# A helical minibinder against xanthine-guanine phosphoribosyltransferase

The starting design was an 89-residue minibinder that rested its third and fourth helices against xanthine-guanine phosphoribosyltransferase, an enzyme of purine salvage.

Starting binder: MEELLQKIYDKVEATKDMTAEDHSELMSMVQEVFDRGGITEKQAYKLANRVAIKMQEVQAKNPNDPKVMAHLEGLRLIQRKILEGVFLN

Target: MSEKYVVTWDMLQIHARKLASRLMPSEQWKGIIAVSRGGLVPGALLARELGIRHVDTVCISSYDHDNQRELKVLKRAEGDGEGFIVIDDLVDTGGTAVAIREMYPKAHFVTIFAKPAGRPLVDDYVIDIPQNTWIEQPWDMGVVFVPPISGR

In silico complex, binder last:
Amino acid sequence: MSEKYVVTWDMLQIHARKLASRLMPSEQWKGIIAVSRGGLVPGALLARELGIRHVDTVCISSYDHDNQRELKVLKRAEGDGEGFIVIDDLVDTGGTAVAIREMYPKAHFVTIFAKPAGRPLVDDYVIDIPQNTWIEQPWDMGVVFVPPISGR
Amino acid sequence: MEELLQKIYDKVEATKDMTAEDHSELMSMVQEVFDRGGITEKQAYKLANRVAIKMQEVQAKNPNDPKVMAHLEGLRLIQRKILEGVFLN
């Protein structure tokens, strides 16, 4: 049940191309808003496939405060999302997705991966992942998992 | 079709290196999958994940060893064949 799902760079590229094919024609879109950080690489791949140069970000951080998990918006693209694709890598339990829907109610919100709990919160996705599966993204991999230099 | 998919899965898991014969056999088995009419996206994910996990295991060895590099490249090409055949064609 708790198998891991290892994502290679080739897998990510192929999935991003599949998602892009469903977003054609690209002329309907004003731009892409990538959810930092997980959406940055998929967002760049999507932008390349669709020929979209207007790529913006929304930066959401979570932290513990008085025994409660809180979300903080560090930076966001302006507007309600109309004409924009919002992209993240994964929708899991949906906390970030709820925040995205509140900020960008008119956006087309997509991910590469979706777990069952998060599926209702996105407009499209490529890969169904079981809820208890650990996903290892290609940017976290070398010979073995390499922690970030900062340790964070 | 399930029997063929399981054979591919098991062969990927069991590889200790990637000789030209091993690569040719795996590529032929994957081609047979498509010759039989192909597989679902869910089946492709399972097989691609098996390959990716194997690549992670192989990558943990000495990455400067030419045999390790050849093993990884062989696995990569098999995974691309599976995924491109299902998701892009």
């Amino acid at each position: 049940m708790s198998e891991k799902y290892v994502v290679t760079w080739d897998m990510l590229q192929i999935h991003a191309r599949k998602l892009a094919s469903r977003l054609m024609p690209s002329e309907q879109w004003k731009g892409i808003i990538a959810v930092s950080r997980g959406g940055l690489v998929p967002g760049a791949l999507l932008a390349r496939e669709l020929g979209i140069r207007h790529v913006d970000t929304v930066c959401i951080s979570s932290y513990d405060h008085d025994n409660q998990r809180e979300l903080k918006v560090l930076k966001r693209a302006e507007g309600d999302g109309e004409g924009f694709i919002v992209i993240d890598d994964l929708v899991d339990t949906g906390g970030t997705a709820v925040a995205i829907r509140e900020m960008y109610p008119k956006a087309h919100f997509v991910t590469i991966f979706a777990k069952p709990a998060g599926r209702p919160l996105v407009d499209d996705y490529v890969i169904d992942i079981p809820q208890n599966t650990w996903i290892e993204q290609p940017w976290d991999m070398g010979v073995v998992f390499v922690p970030p230099i900062s340790g964070r | 079709m399930e029997e063929l998919l399981q054979k591919i899965y098991d062969k990927v898991e069991a590889t200790k290196d990637m000789t030209a014969e091993d690569h040719s056999e795996l590529m032929s088995m994957v081609q047979e999958v498509f010759d039989r009419g192909g597989i679902t996206e869910k089946q492709a994910y399972k097989l691609a994940n098996r390959v990716a996990i194997k690549m992670q295991e192989v990558q943990a060895k000495n990455p400067n060893d030419p045999k390790v590099m050849a093993h990884l490249e062989g696995l990569r090409l098999i995974q691309r064949k599976i995924l491109e055949g299902v998701f892009l064609n």

Helix 3 lay along the target strand carrying K4, Y5 and V6, combining hydrogen bonds with nonpolar contacts. Helix 4 covered the neighboring target helix, including the acidic D10 and the hydrophobic M11 and I14. All structures and effects on binding described here were predicted by computation, and none was measured experimentally. Each round altered the best design so far, called the parent, and was compared with it.

## Around the target's T8

Round 1 introduced Q79Y in helix 4, where the glutamine hydrogen-bonded to the target's T8 and lay against M11. The change was predicted to be deleterious. The variant could not be placed reliably on the target, perhaps because a rigid ring could not reproduce the fit of the slimmer amide.

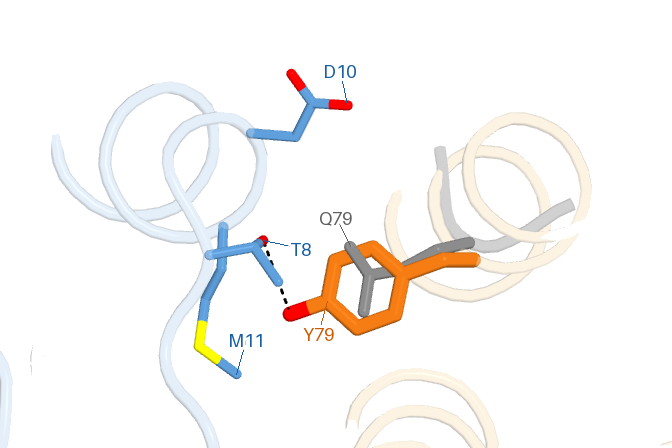
Q79Y beside target T8, D10 and M11, with the old side chain in gray, the new one in orange and target residues in blue. Each close-up shows one of several predicted models, with close polar atoms joined by dashes; the text goes by what most predictions agree on, which may be fewer bonds.

In round 2, M55T shortened a helix 3 methionine that also touched the target's T8. The calculation disfavored it and gave no dependable binding arrangement. Threonine has less reach and a lower helix propensity than methionine, and either could have contributed.

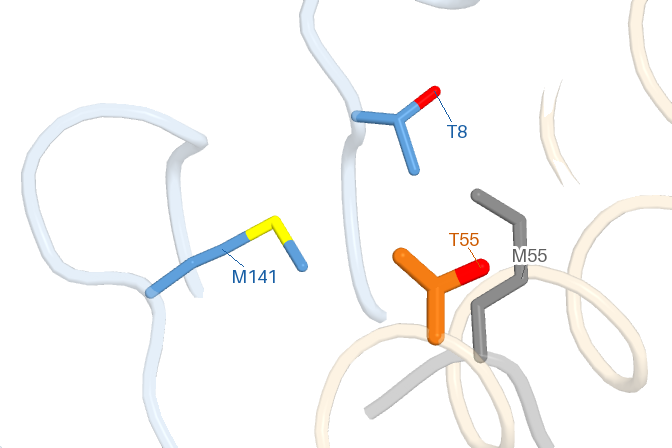
M55T near target T8 and M141.

## The target helix and its surroundings

Round 3 made F87Y, adding a hydroxyl to a binder ring that contacted the target's H15 and I127. The predicted effect was neutral, and the parent was retained. Y87 lay against the target's R17 instead, while binder E84 lost contact with I14, and L88 with I14 and R17. This end of helix 4 appeared able to rearrange at little cost.

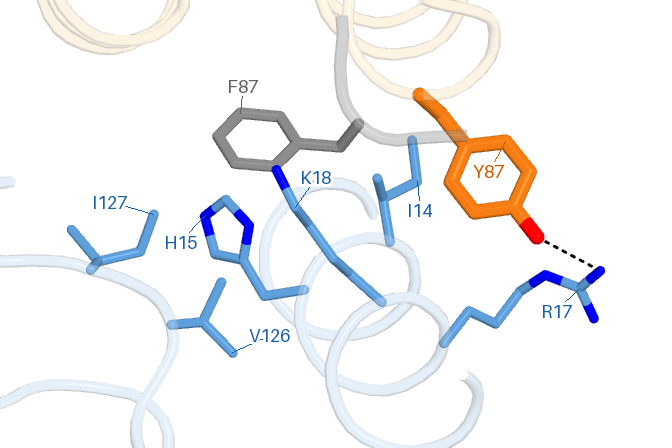
F87Y among target I14, H15, R17, K18, V126 and I127.

F87A, in round 4, removed the same ring from the target's H15 and I127 altogether. It too was predicted to be neutral and was not kept. The alanine had no persistent partner, and the same E84 and L88 contacts disappeared, although binder Y45 gained a hydrogen bond to the target's K18. Either that bond compensated or the ring had contributed little.

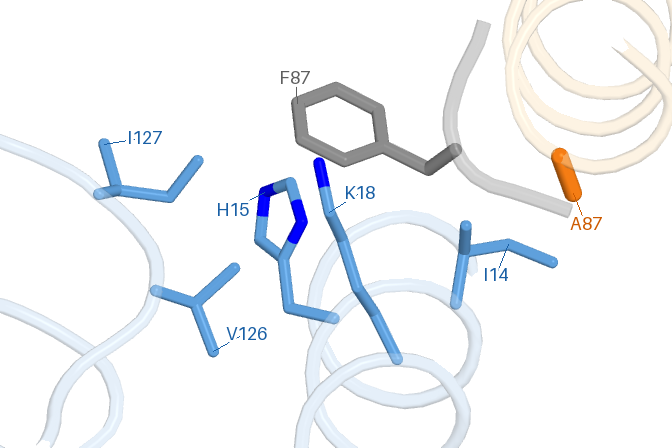
F87A with target I14, H15, K18, V126 and I127.

Round 5 combined A60F+Q79L. The alanine had touched the target's V143, and the glutamine had engaged T8 and M11. The pair was disfavored by the calculation, leaving no trustworthy model of the complex. Both replacements tried at position 79 removed its amide, which suggested that the bond to T8 mattered, although the bulk of F60 could also have been responsible here.

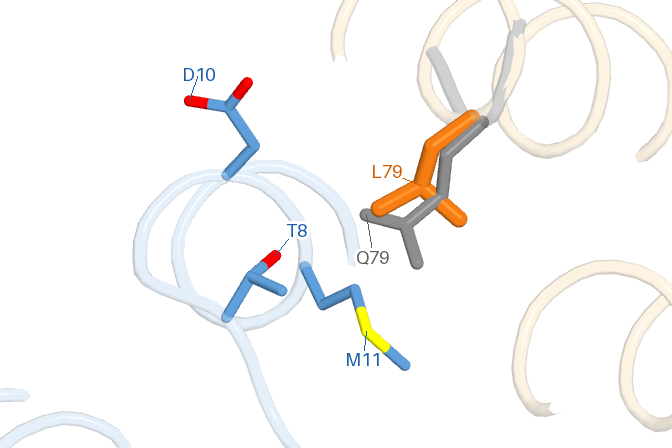
Q79L beside target T8, D10 and M11.

In round 6, L83I exchanged a leucine resting on the target's M11 and I14 for its isomer. The calculation showed no clear preference, so leucine stayed. I83 kept the contact with I14 but not M11, and a similar nonpolar volume was apparently sufficient.

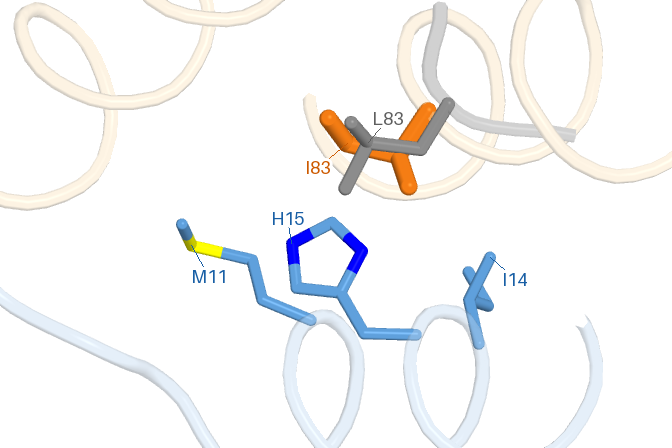
L83I facing target M11, I14 and H15.

## The strand edge and the face of helix 4

Round 7 tested N49L in helix 3. The asparagine had hydrogen-bonded to the target backbone at K4 and V6 and leaned on Y5. The change was predicted to be neutral and was not carried forward. Leucine made nonpolar contact with Y5 and V6, which may have offset the lost hydrogen bonds.

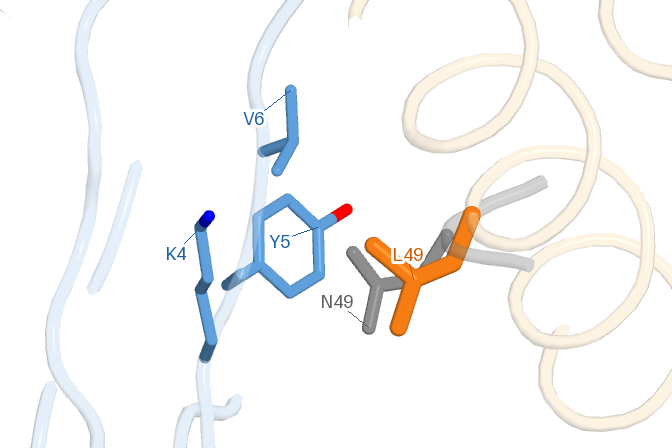
N49L alongside target K4, Y5 and V6.

L83R+F87Q, in round 8, put polar side chains where leucine had met the target's M11 and I14, and phenylalanine its H15 and I127. The predicted effect was deleterious, and the binder's placement became uncertain. Because position 87 had tolerated tyrosine and alanine, the charge of R83 against a hydrophobic patch was the likelier cause, though it was not tested alone.

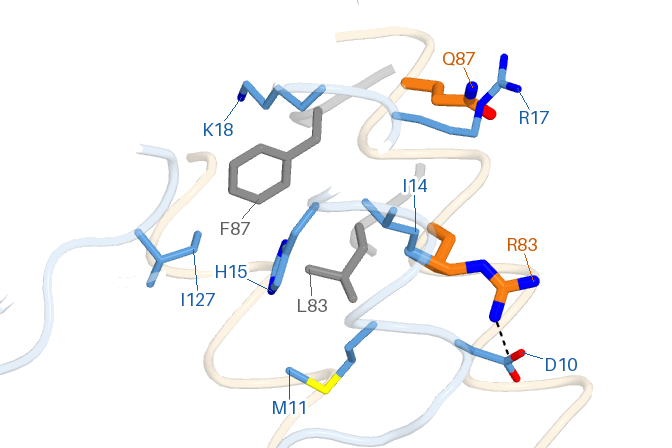
L83R+F87Q with target residues including M11, I14, H15 and I127.

Round 9 made P63Y+R76N. The binder's loop proline had no lasting target contact, whereas the arginine lay against the target's D10 and formed a salt bridge with it. The calculation disfavored this variant and yielded no reliable complex. A short, uncharged asparagine cannot form that bridge, but removing the proline might also have loosened the loop.

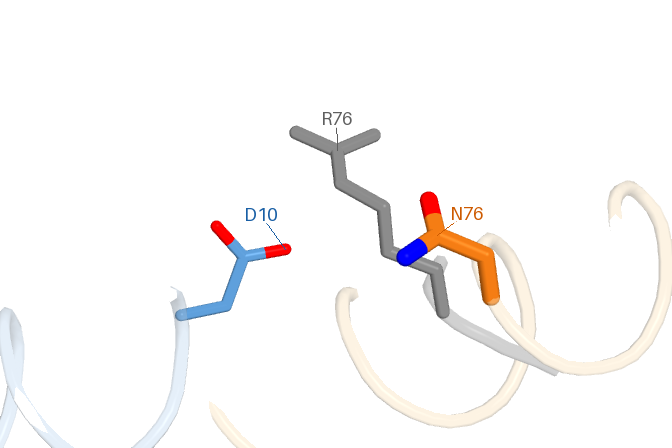
R76N opposite target D10.

## Helix 3 and the supporting scaffold

Round 10 introduced Y45L+K46E. The tyrosine had contacted the target's H15 and I127, while the lysine had no consistent partner. Together the changes were predicted to be beneficial, and the variant became the parent. L45 kept I127 and touched the target's Y5 in place of H15, and E46 made no stable target contact. A smaller side chain may have fitted better beside the strand, but an indirect effect of the charge reversal could not be excluded.

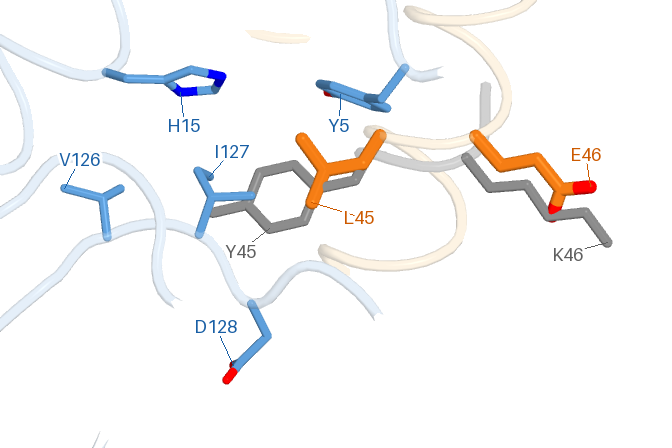
Y45L+K46E near target Y5, H15, V126, I127 and D128.

In round 11, A52I+Q56N altered two binder residues that touched the target's V6, with the glutamine also hydrogen-bonded to K4 and E136. The combination was strongly disfavored by the calculation, and no credible bound arrangement emerged. Isoleucine may have crowded a close approach to V6, while asparagine, one methylene shorter than glutamine, may have fallen short of the polar partners.

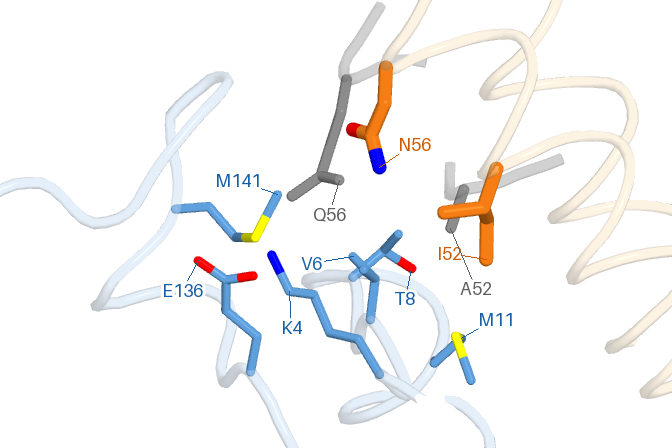
A52I+Q56N with target residues including K4, V6, T8 and E136.

Round 12 made V33A in helix 2, at a position with no sustained contact with the target. The calculation favored the change, and it was carried forward. The alanine did not engage the target either, so the contacts did not explain the gain. A subtle adjustment among the binder's own helices was one possibility.

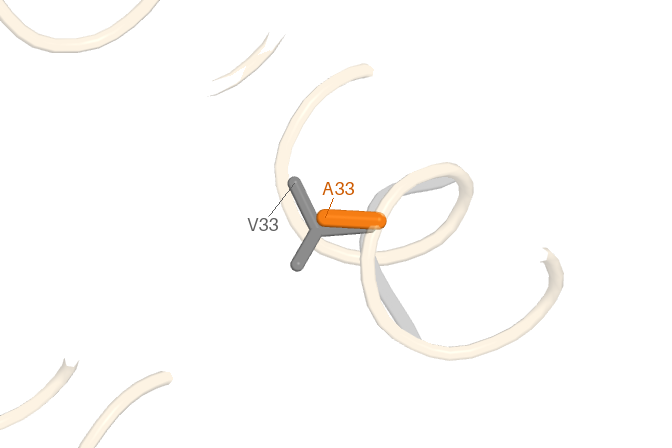
V33A in the binder, with no target residue near enough to be drawn.

Round 13 returned to position 45 with L45T, replacing the leucine that lay against the target's Y5 and I127. This was predicted to be strongly beneficial and gave a new parent. T45 gave up I127 but still touched Y5, and its backbone now hydrogen-bonded to that residue. Binder F87 also gained contact with the target's K18. The progression from tyrosine through leucine to threonine suggested that less bulk here let helix 3 settle more closely against the strand.

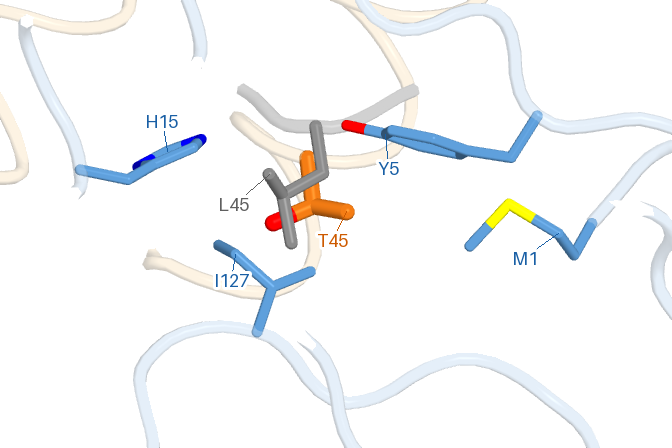
L45T beside target M1, Y5, H15 and I127.

## Over the target's V6 and I14

Round 14 combined A52P+L88M. The alanine had sat against the target's V6, and the leucine against I14, R17 and K18. The pair was predicted to be strongly deleterious. P52 touched V6 and T8, M88 retained I14 and R17, and binder Q59 reached the target's V143. However, the hydrogen bonds from T45 to Y5 and from N49 to the K4 backbone were lost, as was the packing of binder R80 against D10. Proline lacks a backbone amide hydrogen and plausibly distorted helix 3, although its effect was not separated from that of M88.

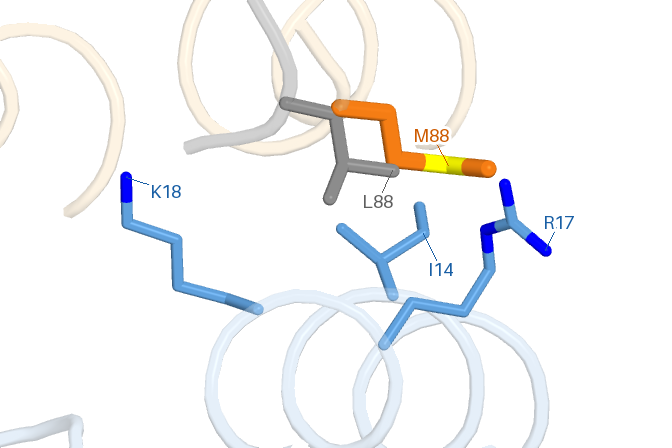
L88M with target I14, R17 and K18.

In round 15, I53F+E84M replaced an isoleucine touching the target's K4 and V6 and a glutamate touching I14. The calculation disfavored the pair by a wide margin. Both new residues kept those partners, but binder R80 lost its hydrogen bond to the target's Q13 and its contact with I14. The glutamate, one helical turn from R80, may have helped orient the arginine, or the larger ring at position 53 may have shifted the binder.

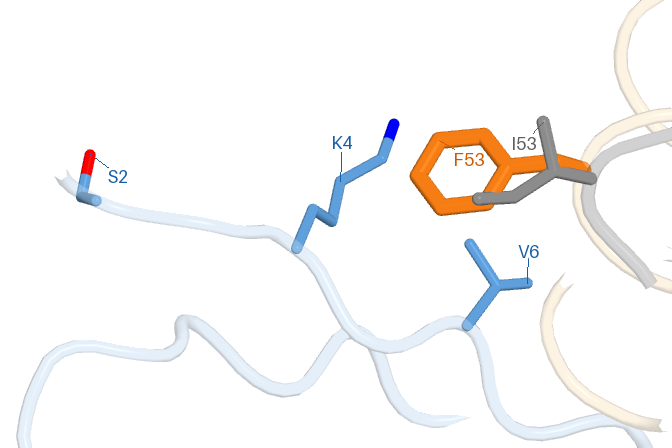
I53F near target S2, K4 and V6.

## The resulting interface

The best design was that of round 13. It carried V33A+Y45T+K46E relative to the start, was strongly favored over it, and had a confidently predicted interface.

Final binder: MEELLQKIYDKVEATKDMTAEDHSELMSMVQEAFDRGGITEKQATELANRVAIKMQEVQAKNPNDPKVMAHLEGLRLIQRKILEGVFLN

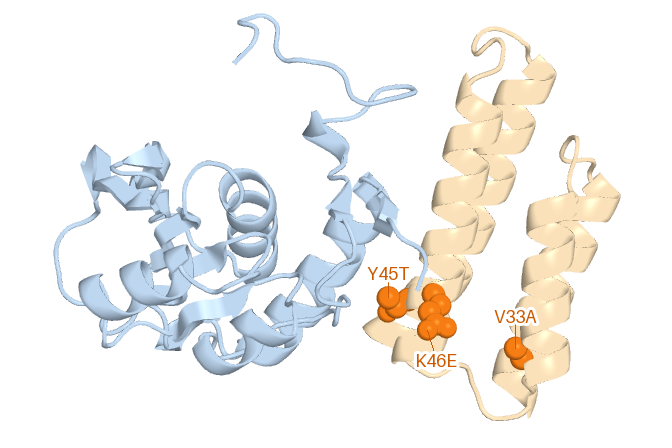
The whole final complex, with the target in pale blue, the binder in pale orange and side chains that differ from the start as orange spheres.

Along the target strand, the predictions favored an unbroken helix 3 with compact side chains: threonine at binder position 45 against Y5, and A52 and I53 over V6. Q56 supplied an amide long enough to reach the target's K4 and E136, while position 49 accepted either asparagine or leucine. Away from the interface, alanine was preferred to valine at position 33.

On helix 4, the favored design paired R76 and R80 with the target's D10, bonded Q79 to T8, and placed an aliphatic residue at position 83 against I14. Position 87 was permissive despite its extensive contacts. The predictions argued against tyrosine at 79 and threonine at 55. With less certainty, since the changes came in pairs, they also argued against bulk or proline at 52, a ring at 53, a shorter amide at 56, a charge at 83, and removal of the charge at 76 or 84.